# Recognizing a helical surface: a nanobody against ribosomal RNA methyltransferase H

A protein surface that mixes nonpolar and charged groups poses a double problem: a binder must cover the nonpolar parts closely while leaving every charge either solvated or paired. One such surface lies on ribosomal RNA large subunit methyltransferase H from Pasteurella multocida.

Target sequence: MKIQLIAVGTKMPNWVTMGFEEYQRRFPKEMPFELIEIPAGKRGKNADIKRILEQEGKAMLAACGKSRIVTLDIPGKPWTTEQLATQLEVWKNDGRDLSLLIGGPEGLSAECKAAAEQSWSLSPLTLPHPLVRVVVAESLYRAWSVTMNHPYHRE

Starting nanobody: EVQLLESGGGEVQPGGSLRLSCAASGFTFSDYIMSWYRQAPGKQREWVSVIFRSGIAVYAESVKGRFTISRDNAKNTLYLQMSSLRAEDTAVYYCAKHDLSGDSAEPDYWGQGTLVTVKP

Modelled complex:
């Protein structure tokens, strides 16, 4: 199963990018973890946010292909590490690749939300947009470690 | 409130080692991304290393393989083990805390700094 993290935004601090890549390298070859960056629409003073979200959403869905679609959204399910580990096993047994969608500062388009099979909430609090991809990578790595029965991740 | 208190700086010869410590208080240390920055005389402050909540760390290329960042969440303490020190490592070293609830990934709190001097 390939995991594609599809995220709006291309300009991150170097340590954010390096942090994501460090987590990415730690995933097994049988479960590659990839980042697909979608250019953010310009959010100027008079920006049409609805149109920007629609354009971003179309690009994100085009990148999904035939994969299972899961959105990252505050109203989603707030899985614990153990629950996410159980969820990883379900996704692996499904046999499809996985696409995780992270919207821009204003969230995801209605089209992306409608296409998603599940929604996952990282936190009840708003996270800084540049950090969401690293928090997702961390959460998935910890859950994967639980599926592999790593002692230092279970306690 | 939030306090970051660095220690462990000093003078050292080239090739020497130092361990910097940062005592943190006023927040739940284990919930935050922590980093080290440094500022050499007449230069801009630069990123050295960051440690994520999981303990995974990343380093600036200039210090990779020589410096090790670590954290002890039970003691609310951040560390920087520096080895194979060079003259270009001479700087004031700052402990920094990253805000996870704002619009920016930049540090929101800085320590006072601790001076590291590597003699030529």
């Amino acid at each position: 199963m390939k995991i594609q993290l599809i995220a709006v935004g291309t300009k991150m601090p170097n340590w954010v990018t390096m942090g994501f890549e460090e987590y990415q390298r730690r995933f097994p070859k049988e479960m590659p973890f990839e980042l697909i960056e979608i250019p953010a629409g310009k959010r100027g003073k008079n920006a049409d946010i609805k149109r920007i979200l629609e354009q971003e959403g179309k690009a994100m869905l085009a990148a999904c292909g035939k994969s299972r679609i899961v959105t990252l959204d505050i109203p989603g399910k707030p899985w614990t590490t153990e629950q996410l580990a159980t969820q990883l096993e379900v996704w692996k047994n499904d046999g499809r690749d996985l696409s995780l969608l992270i919207g821009g500062p204003e969230g995801l388009s209605a089209e992306c939300k409608a296409a998603a099979e599940q929604s996952w909430s990282l936190s009840p609090l708003t996270l800084p947009h540049p950090l969401v991809r690293v928090v997702v990578a961390e959460s998935l790595y910890r859950a994967w470690s639980v599926t592999m029965n790593h002692p230092y991740h279970r306690e | 409130e939030v306090q970051l208190l660095e220690s462990g700086g000093g003078e050292v010869q080239p090739g020497g080692s130092l361990r910097l410590s940062c005592a943190a208080s006023g927040f739940t240390f284990s919930d935050y991304i922590m980093s080290w920055y440094r500022q050499a005389p007449g230069k801009q402050r630069e990123w050295v290393s960051v440690i994520f909540r999981s303990g995974i760390a990343v380093y600036a290329e200039s210090v990779k393989g020589r410096f090790t960042i670590s954290r002890d969440n039970a003691k609310n303490t951040l560390y920087l083990q520096m080895s194979s020190l060079r003259a270009e490592d001479t700087a004031v070293y700052y402990c920094a805390k990253h805000d996870l609830s704002g619009d920016s990934a930049e540090p929101d709190y800085w320590g006072q700094g601790t001076l590291v001097t590597v003699k030529p």

Residues are numbered sequentially along each chain, not by an antibody scheme. The target site was largely helical, with W15, M18, Y23, V134 and V135 offering packing surface and E22, R26 and E138 bearing charge.

A script chose the substitutions and applied each set to the working design, the best obtained up to that point. All structures and binding outcomes here are computational estimates, not measurements.

## 1. Design A105G

The predicted effect of A105G, in the binder's CDR3 loop, was probably negative. Glycine removed a methyl group and allowed more backbone freedom, but neither this design nor the starting nanobody could be placed reliably on the target, so contacts offered no explanation. The starting sequence remained the working design.

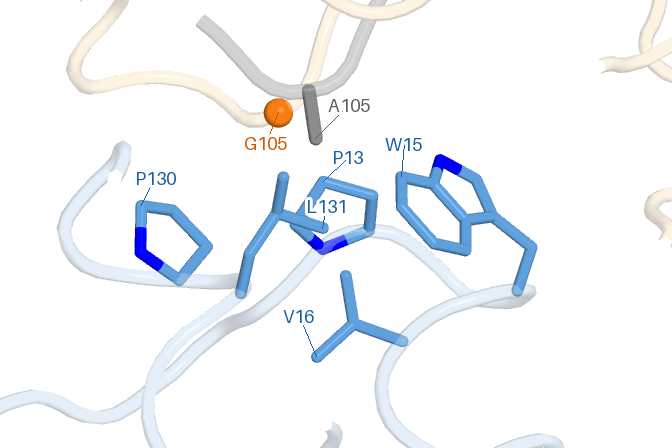
Binder substitution A105G, with the old side chain in gray, the new residue in orange, and target P13, W15, V16, P130 and L131 in blue. Here and below, any dashes link polar atoms that lie close in one sampled model; the text counts only contacts that most of the models share.

## 2. Design S101R

S101R, also in CDR3, was predicted to boost binding. The nanobody now adopted a defined pose, with R101 lying against target L125. Arginine carries its charge on a long hydrocarbon stem, which may have reached a nonpolar surface that serine could not. This became the working design.

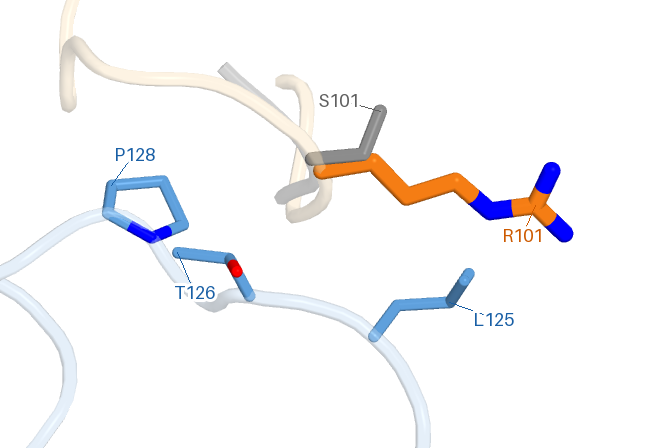
S101R with target L125, T126 and P128.

## 3. Design G55S

G55S in CDR2 gave a poorer predicted binder and was discarded. Glycine had grazed target E155, whereas serine found no lasting partner. Binder L100 gained packing and a backbone hydrogen bond with target L127, but binder W47 and A105 lost their packing against target M18 and W15, respectively. Binder R53 also came near target R142. The lost packing and the repulsion between like charges plausibly outweighed the gains.

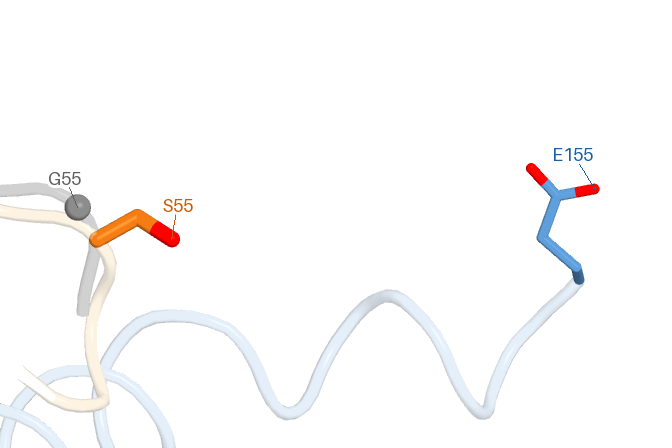
G55S with target E155.

## 4. Design F52Y, L100V

Together, F52Y in CDR2 and L100V in CDR3 were predicted to diminish binding greatly. F52 had nestled among target W15, G19, Y23 and V134, while L100 had only skimmed target T126, L127, P128 and L131. No reliable pose remained. Either the added hydroxyl or the shorter, β-branched valine could have been responsible, and neither was kept.

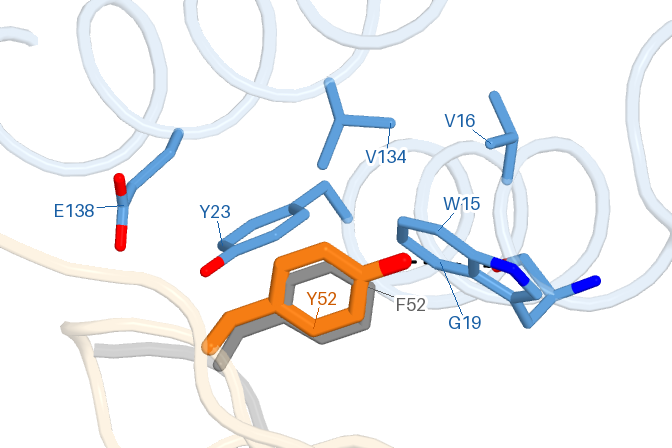
F52Y with target W15, G19, Y23 and V134.

## 5. Design L100W

With L100W, the modelled interface deteriorated sharply. Leucine's light contacts around target P128 and L131 gave way to an uncertain placement of the whole nanobody. Loose contact apparently did not mean room for a rigid indole ring, and leucine stayed.

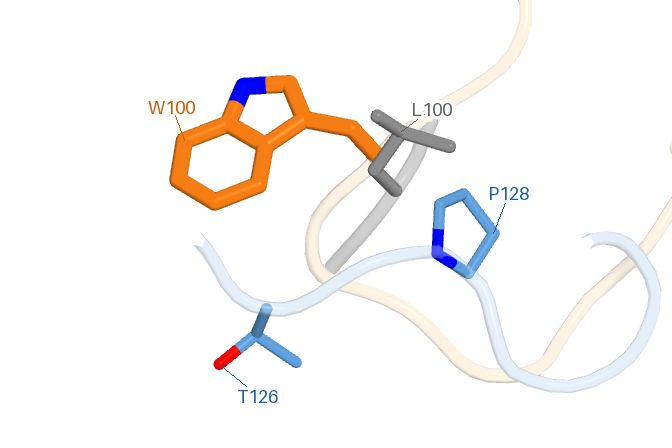
L100W with target T126 and P128, the old binder overlaid on the new pose.

## 6. Design S104D

S104D in CDR3 was predicted to be about neutral. Serine had brushed target P128, and aspartate brushed both P128 and P130, neither of which offered a countercharge. Binder A105 gained packing against target P13 as binder S54 lost it against target Y23, perhaps an even trade. The working design did not change.

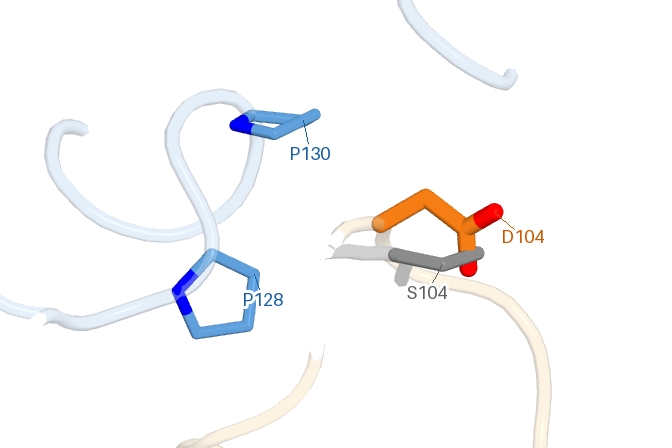
S104D with target P128 and P130.

## 7. Design I56W

I56W in CDR2 was predicted to be strongly deleterious. Isoleucine had rested against target E22, Y23 and R26, where an aliphatic group can cover both an aromatic ring and the stems of charged side chains. Tryptophan left the pose unresolved, possibly because it was too bulky, and was dropped.

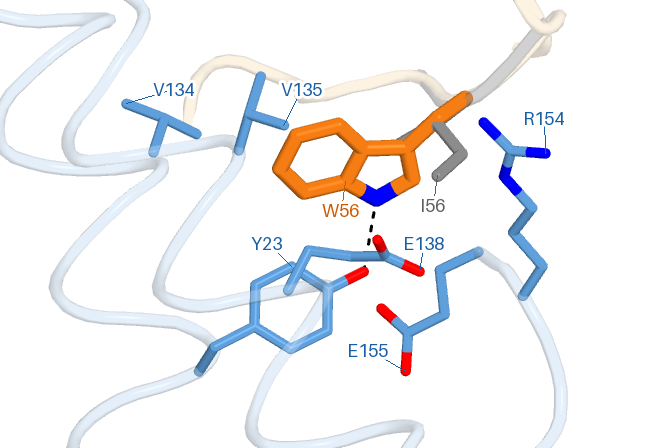
I56W with target Y23, V134, V135 and E138, the old binder overlaid on the new pose.

## 8. Design H98Y, A105G

The CDR3 pair H98Y and A105G produced a much poorer predicted binder and was set aside. Both original residues had leaned on target W15, and A105 also on target L131. Enlarging one while trimming the other may have spoiled the fit around the tryptophan, but no dependable pose emerged, and their effects could not be separated.

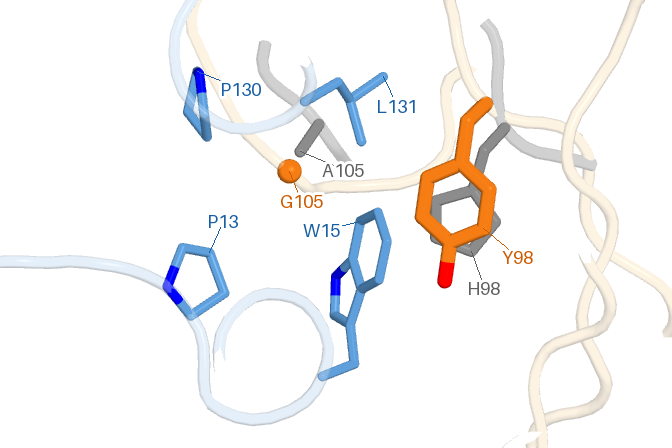
H98Y and A105G with target P13, W15, P130 and L131.

## 9. Design Y59W, D99F

Y59W in CDR2 with D99F in CDR3 had a strongly negative predicted effect. Y59 had made only glancing contact with target M18, as had D99 with target P128 and L131. Those contacts did little to explain why the pose became uncertain; the larger rings may have disturbed the binder's own loops. Both substitutions were rejected.

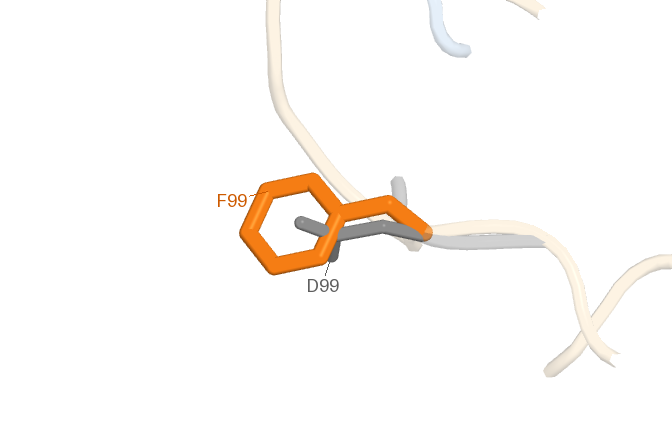
D99F with the old binder overlaid on the new pose and no target residue near enough to draw.

## 10. Design F52Y

F52Y alone was predicted to diminish binding severely, so phenylalanine was retained. One added hydroxyl was enough to unsettle the pose, without the L100V of design 4. The niche formed by target W15, G19, Y23 and V134 probably lacked the space or the hydrogen-bond partner that a buried hydroxyl needs.

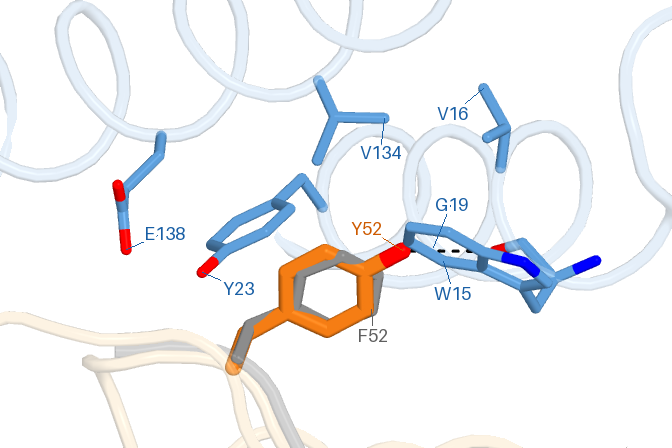
F52Y with target W15, V16, G19, Y23, V134 and E138.

## 11. Design G102R, A105G

The CDR3 pair G102R and A105G was predicted to be beneficial, and both entered the working design. The light contacts of position 102 shifted from target T126, L127 and P128 to H129 and L131. Position 105 went from packing against target W15 and L131 to grazing them and P13, while binder L100 gained packing against target V135.

The loop may have settled so as to use its leucine better. Neither substitution could take sole credit, since A105G had been tried alone only in the starting nanobody.

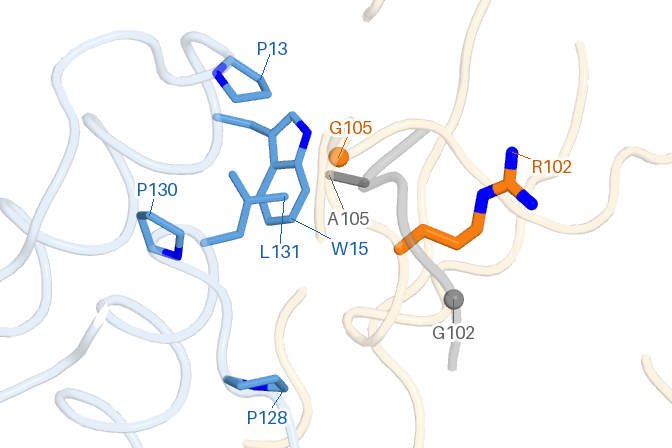
G102R and A105G with target P13, W15, P128, P130 and L131.

## 12. Design F52Q, D103N

The modelled interface deteriorated greatly with F52Q and D103N, and neither was adopted. Glutamine put a polar amide in place of the ring beside target W15 and Y23, while asparagine removed a CDR3 charge at the edge of target H129. No credible pose remained. Loss of the ring was a likely cause, though it was not isolated.

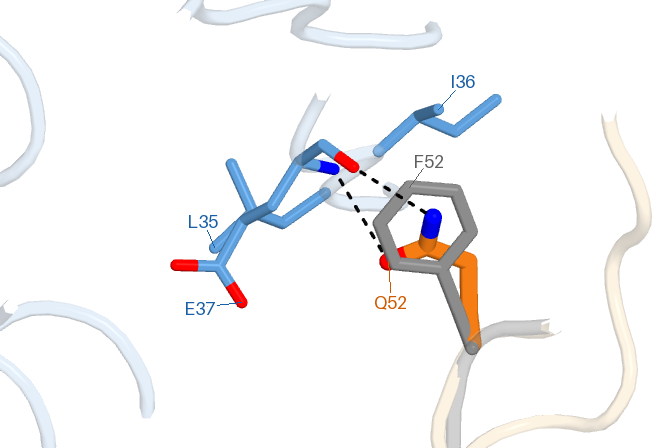
F52Q with target L35, I36 and E37, the old binder overlaid on the new pose.

## 13. Design V58L

V58L in CDR2 was predicted to diminish binding. Valine had contacted both target W15 and M18, but leucine kept only M18. Binder I33, W47 and I56 also lost packing against target W15, M18 and E22, respectively.

In exchange, binder R53 hydrogen-bonded to target S139, and binder S54 gained packing against target E138 and a backbone hydrogen bond to target Y152. These gains apparently did not repay the lost packing, and valine stayed.

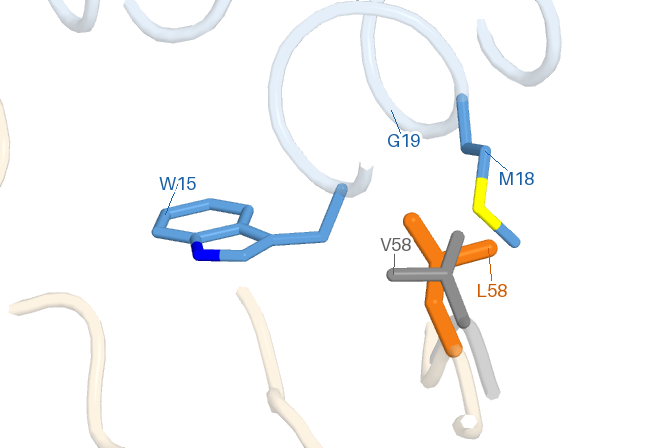
V58L with target W15, M18 and G19.

## 14. Design R101K

R101K made a far poorer predicted binder and was not kept. Arginine had lain against target L125, whereas lysine gave no settled pose. Because lysine also has a positive charge and a hydrocarbon stem, arginine's advantage over both it and serine may have depended on its longer reach or flat guanidinium group.

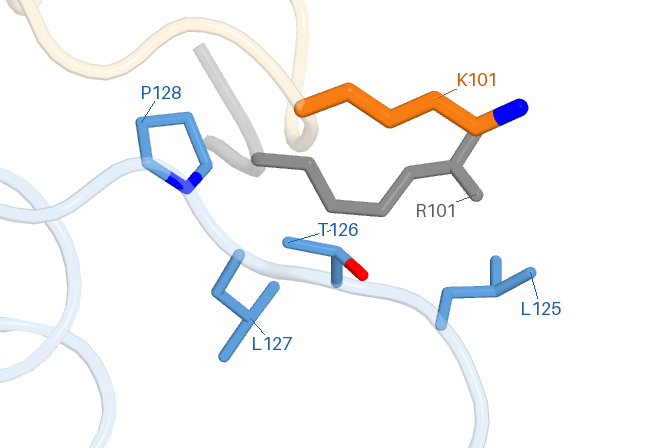
R101K with target L125, T126, L127 and P128.

## 15. Design F52Y, R101S

Combining F52Y with R101S was predicted to be highly deleterious. The pair altered the ring beside target W15 and removed the arginine beside target L125, leaving the placement uncertain. This agreed with designs 2 and 10, and the working design stood.

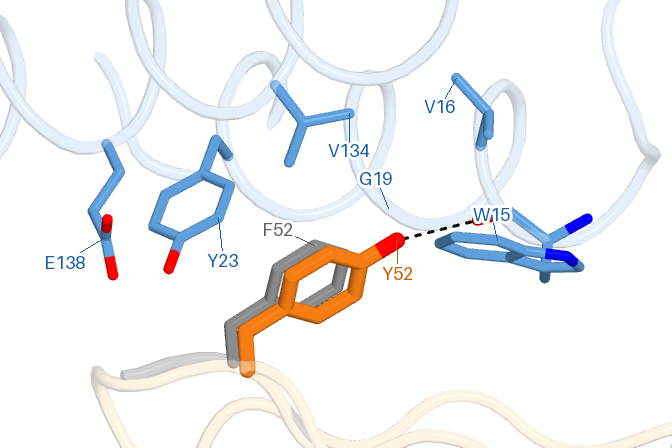
F52Y with target W15, G19, Y23, V134 and E138.

## 16. Design F52I

For F52I, the predicted effect was strongly negative. Isoleucine preserved nonpolar character, yet did not sustain the pose in which phenylalanine met target W15, G19, Y23 and V134. Taken with the tyrosine and glutamine variants, this suggested a need for a flat ring without a polar tip. F52 remained.

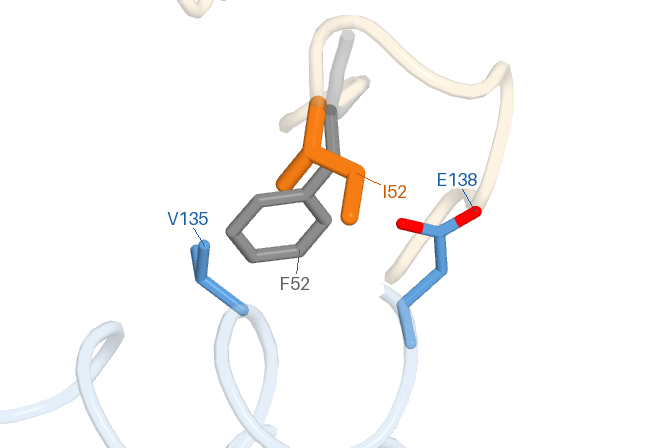
F52I with target V135 and E138, the old binder overlaid on the new pose.

## 17. Design D31I, R102N

D31I in CDR1 with R102N in CDR3 was predicted to be deleterious. Position 31 had no persistent target contact before or after. Position 102 exchanged light contact with target H129 and L131 for a backbone hydrogen bond to H129. Binder R53 gained a hydrogen bond to target S139, and binder R101 moved from target L125 to T126. These contacts did not clearly explain the decline, and the pair was discarded.

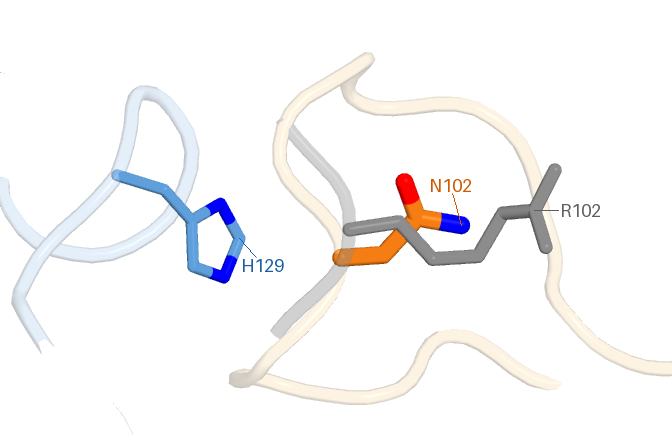
R102N with target H129.

## 18. Design S104D

S104D, now tried alongside G102R and A105G, was predicted to boost binding and was carried forward. Serine had grazed target P13, aspartate grazed target L131 as well, and binder R101 lost its packing against target L125. The contacts did not account for the gain. The contrast with design 6 suggested that aspartate suited the altered loop, perhaps by balancing the added charge of binder R102.

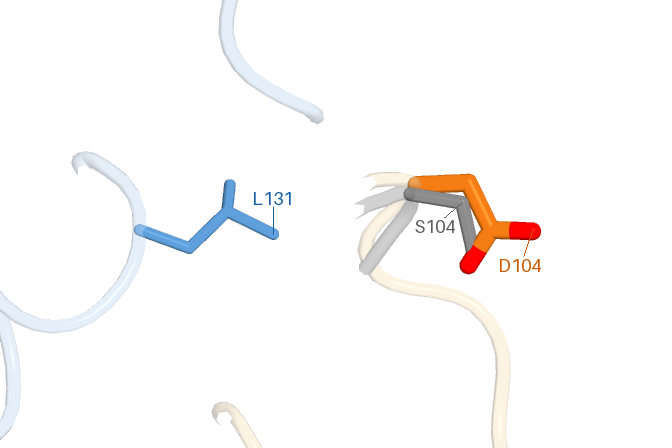
S104D with target L131.

## What the target wants from a binder

Design 18 was the best overall, carrying S101R, G102R, S104D and A105G. It was a far better predicted binder than the starting nanobody, although its interface was modelled with only moderate confidence.

Final sequence: EVQLLESGGGEVQPGGSLRLSCAASGFTFSDYIMSWYRQAPGKQREWVSVIFRSGIAVYAESVKGRFTISRDNAKNTLYLQMSSLRAEDTAVYYCAKHDLRRDDGEPDYWGQGTLVTVKP

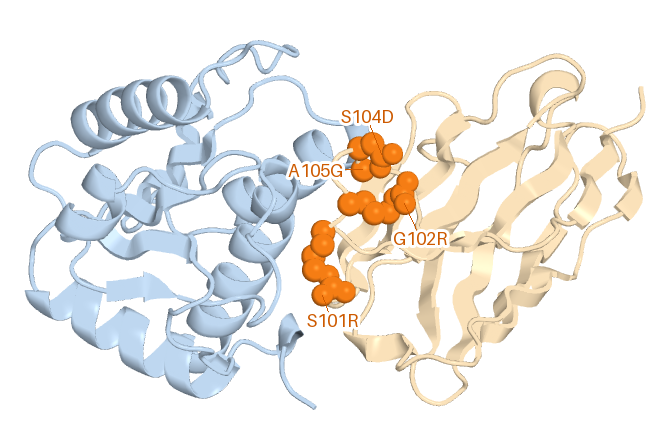
The final complex, with the target in pale blue, the binder in pale orange and side chains that differ from the start as orange spheres.

The predictions favored close packing around target W15, supplied by binder W47, V50, F52, V58, H98 and L100. Among the side chains tried, they preferred phenylalanine at 52, compact valine at 58, leucine at 100, and isoleucine at 56 against target E22, Y23 and R26.

Polar contacts complemented this packing. Binder R53 formed a salt bridge with target E138, binder S54 hydrogen-bonded to target Y23, and both made backbone hydrogen bonds to E138, though neither position was varied. In CDR3, binder D103 rested against target H129, and the predictions favored arginine at 101, finally beside target T126. They also favored R102 with G105, and aspartate at 104 once that pair was present.

They disfavored tryptophan at binder positions 56 and 100, serine in place of G55, and even conservative replacements of F52, V58 or R101. Above all, they favored preserving the nonpolar fit around target W15 and M18 over trading it for new hydrogen bonds.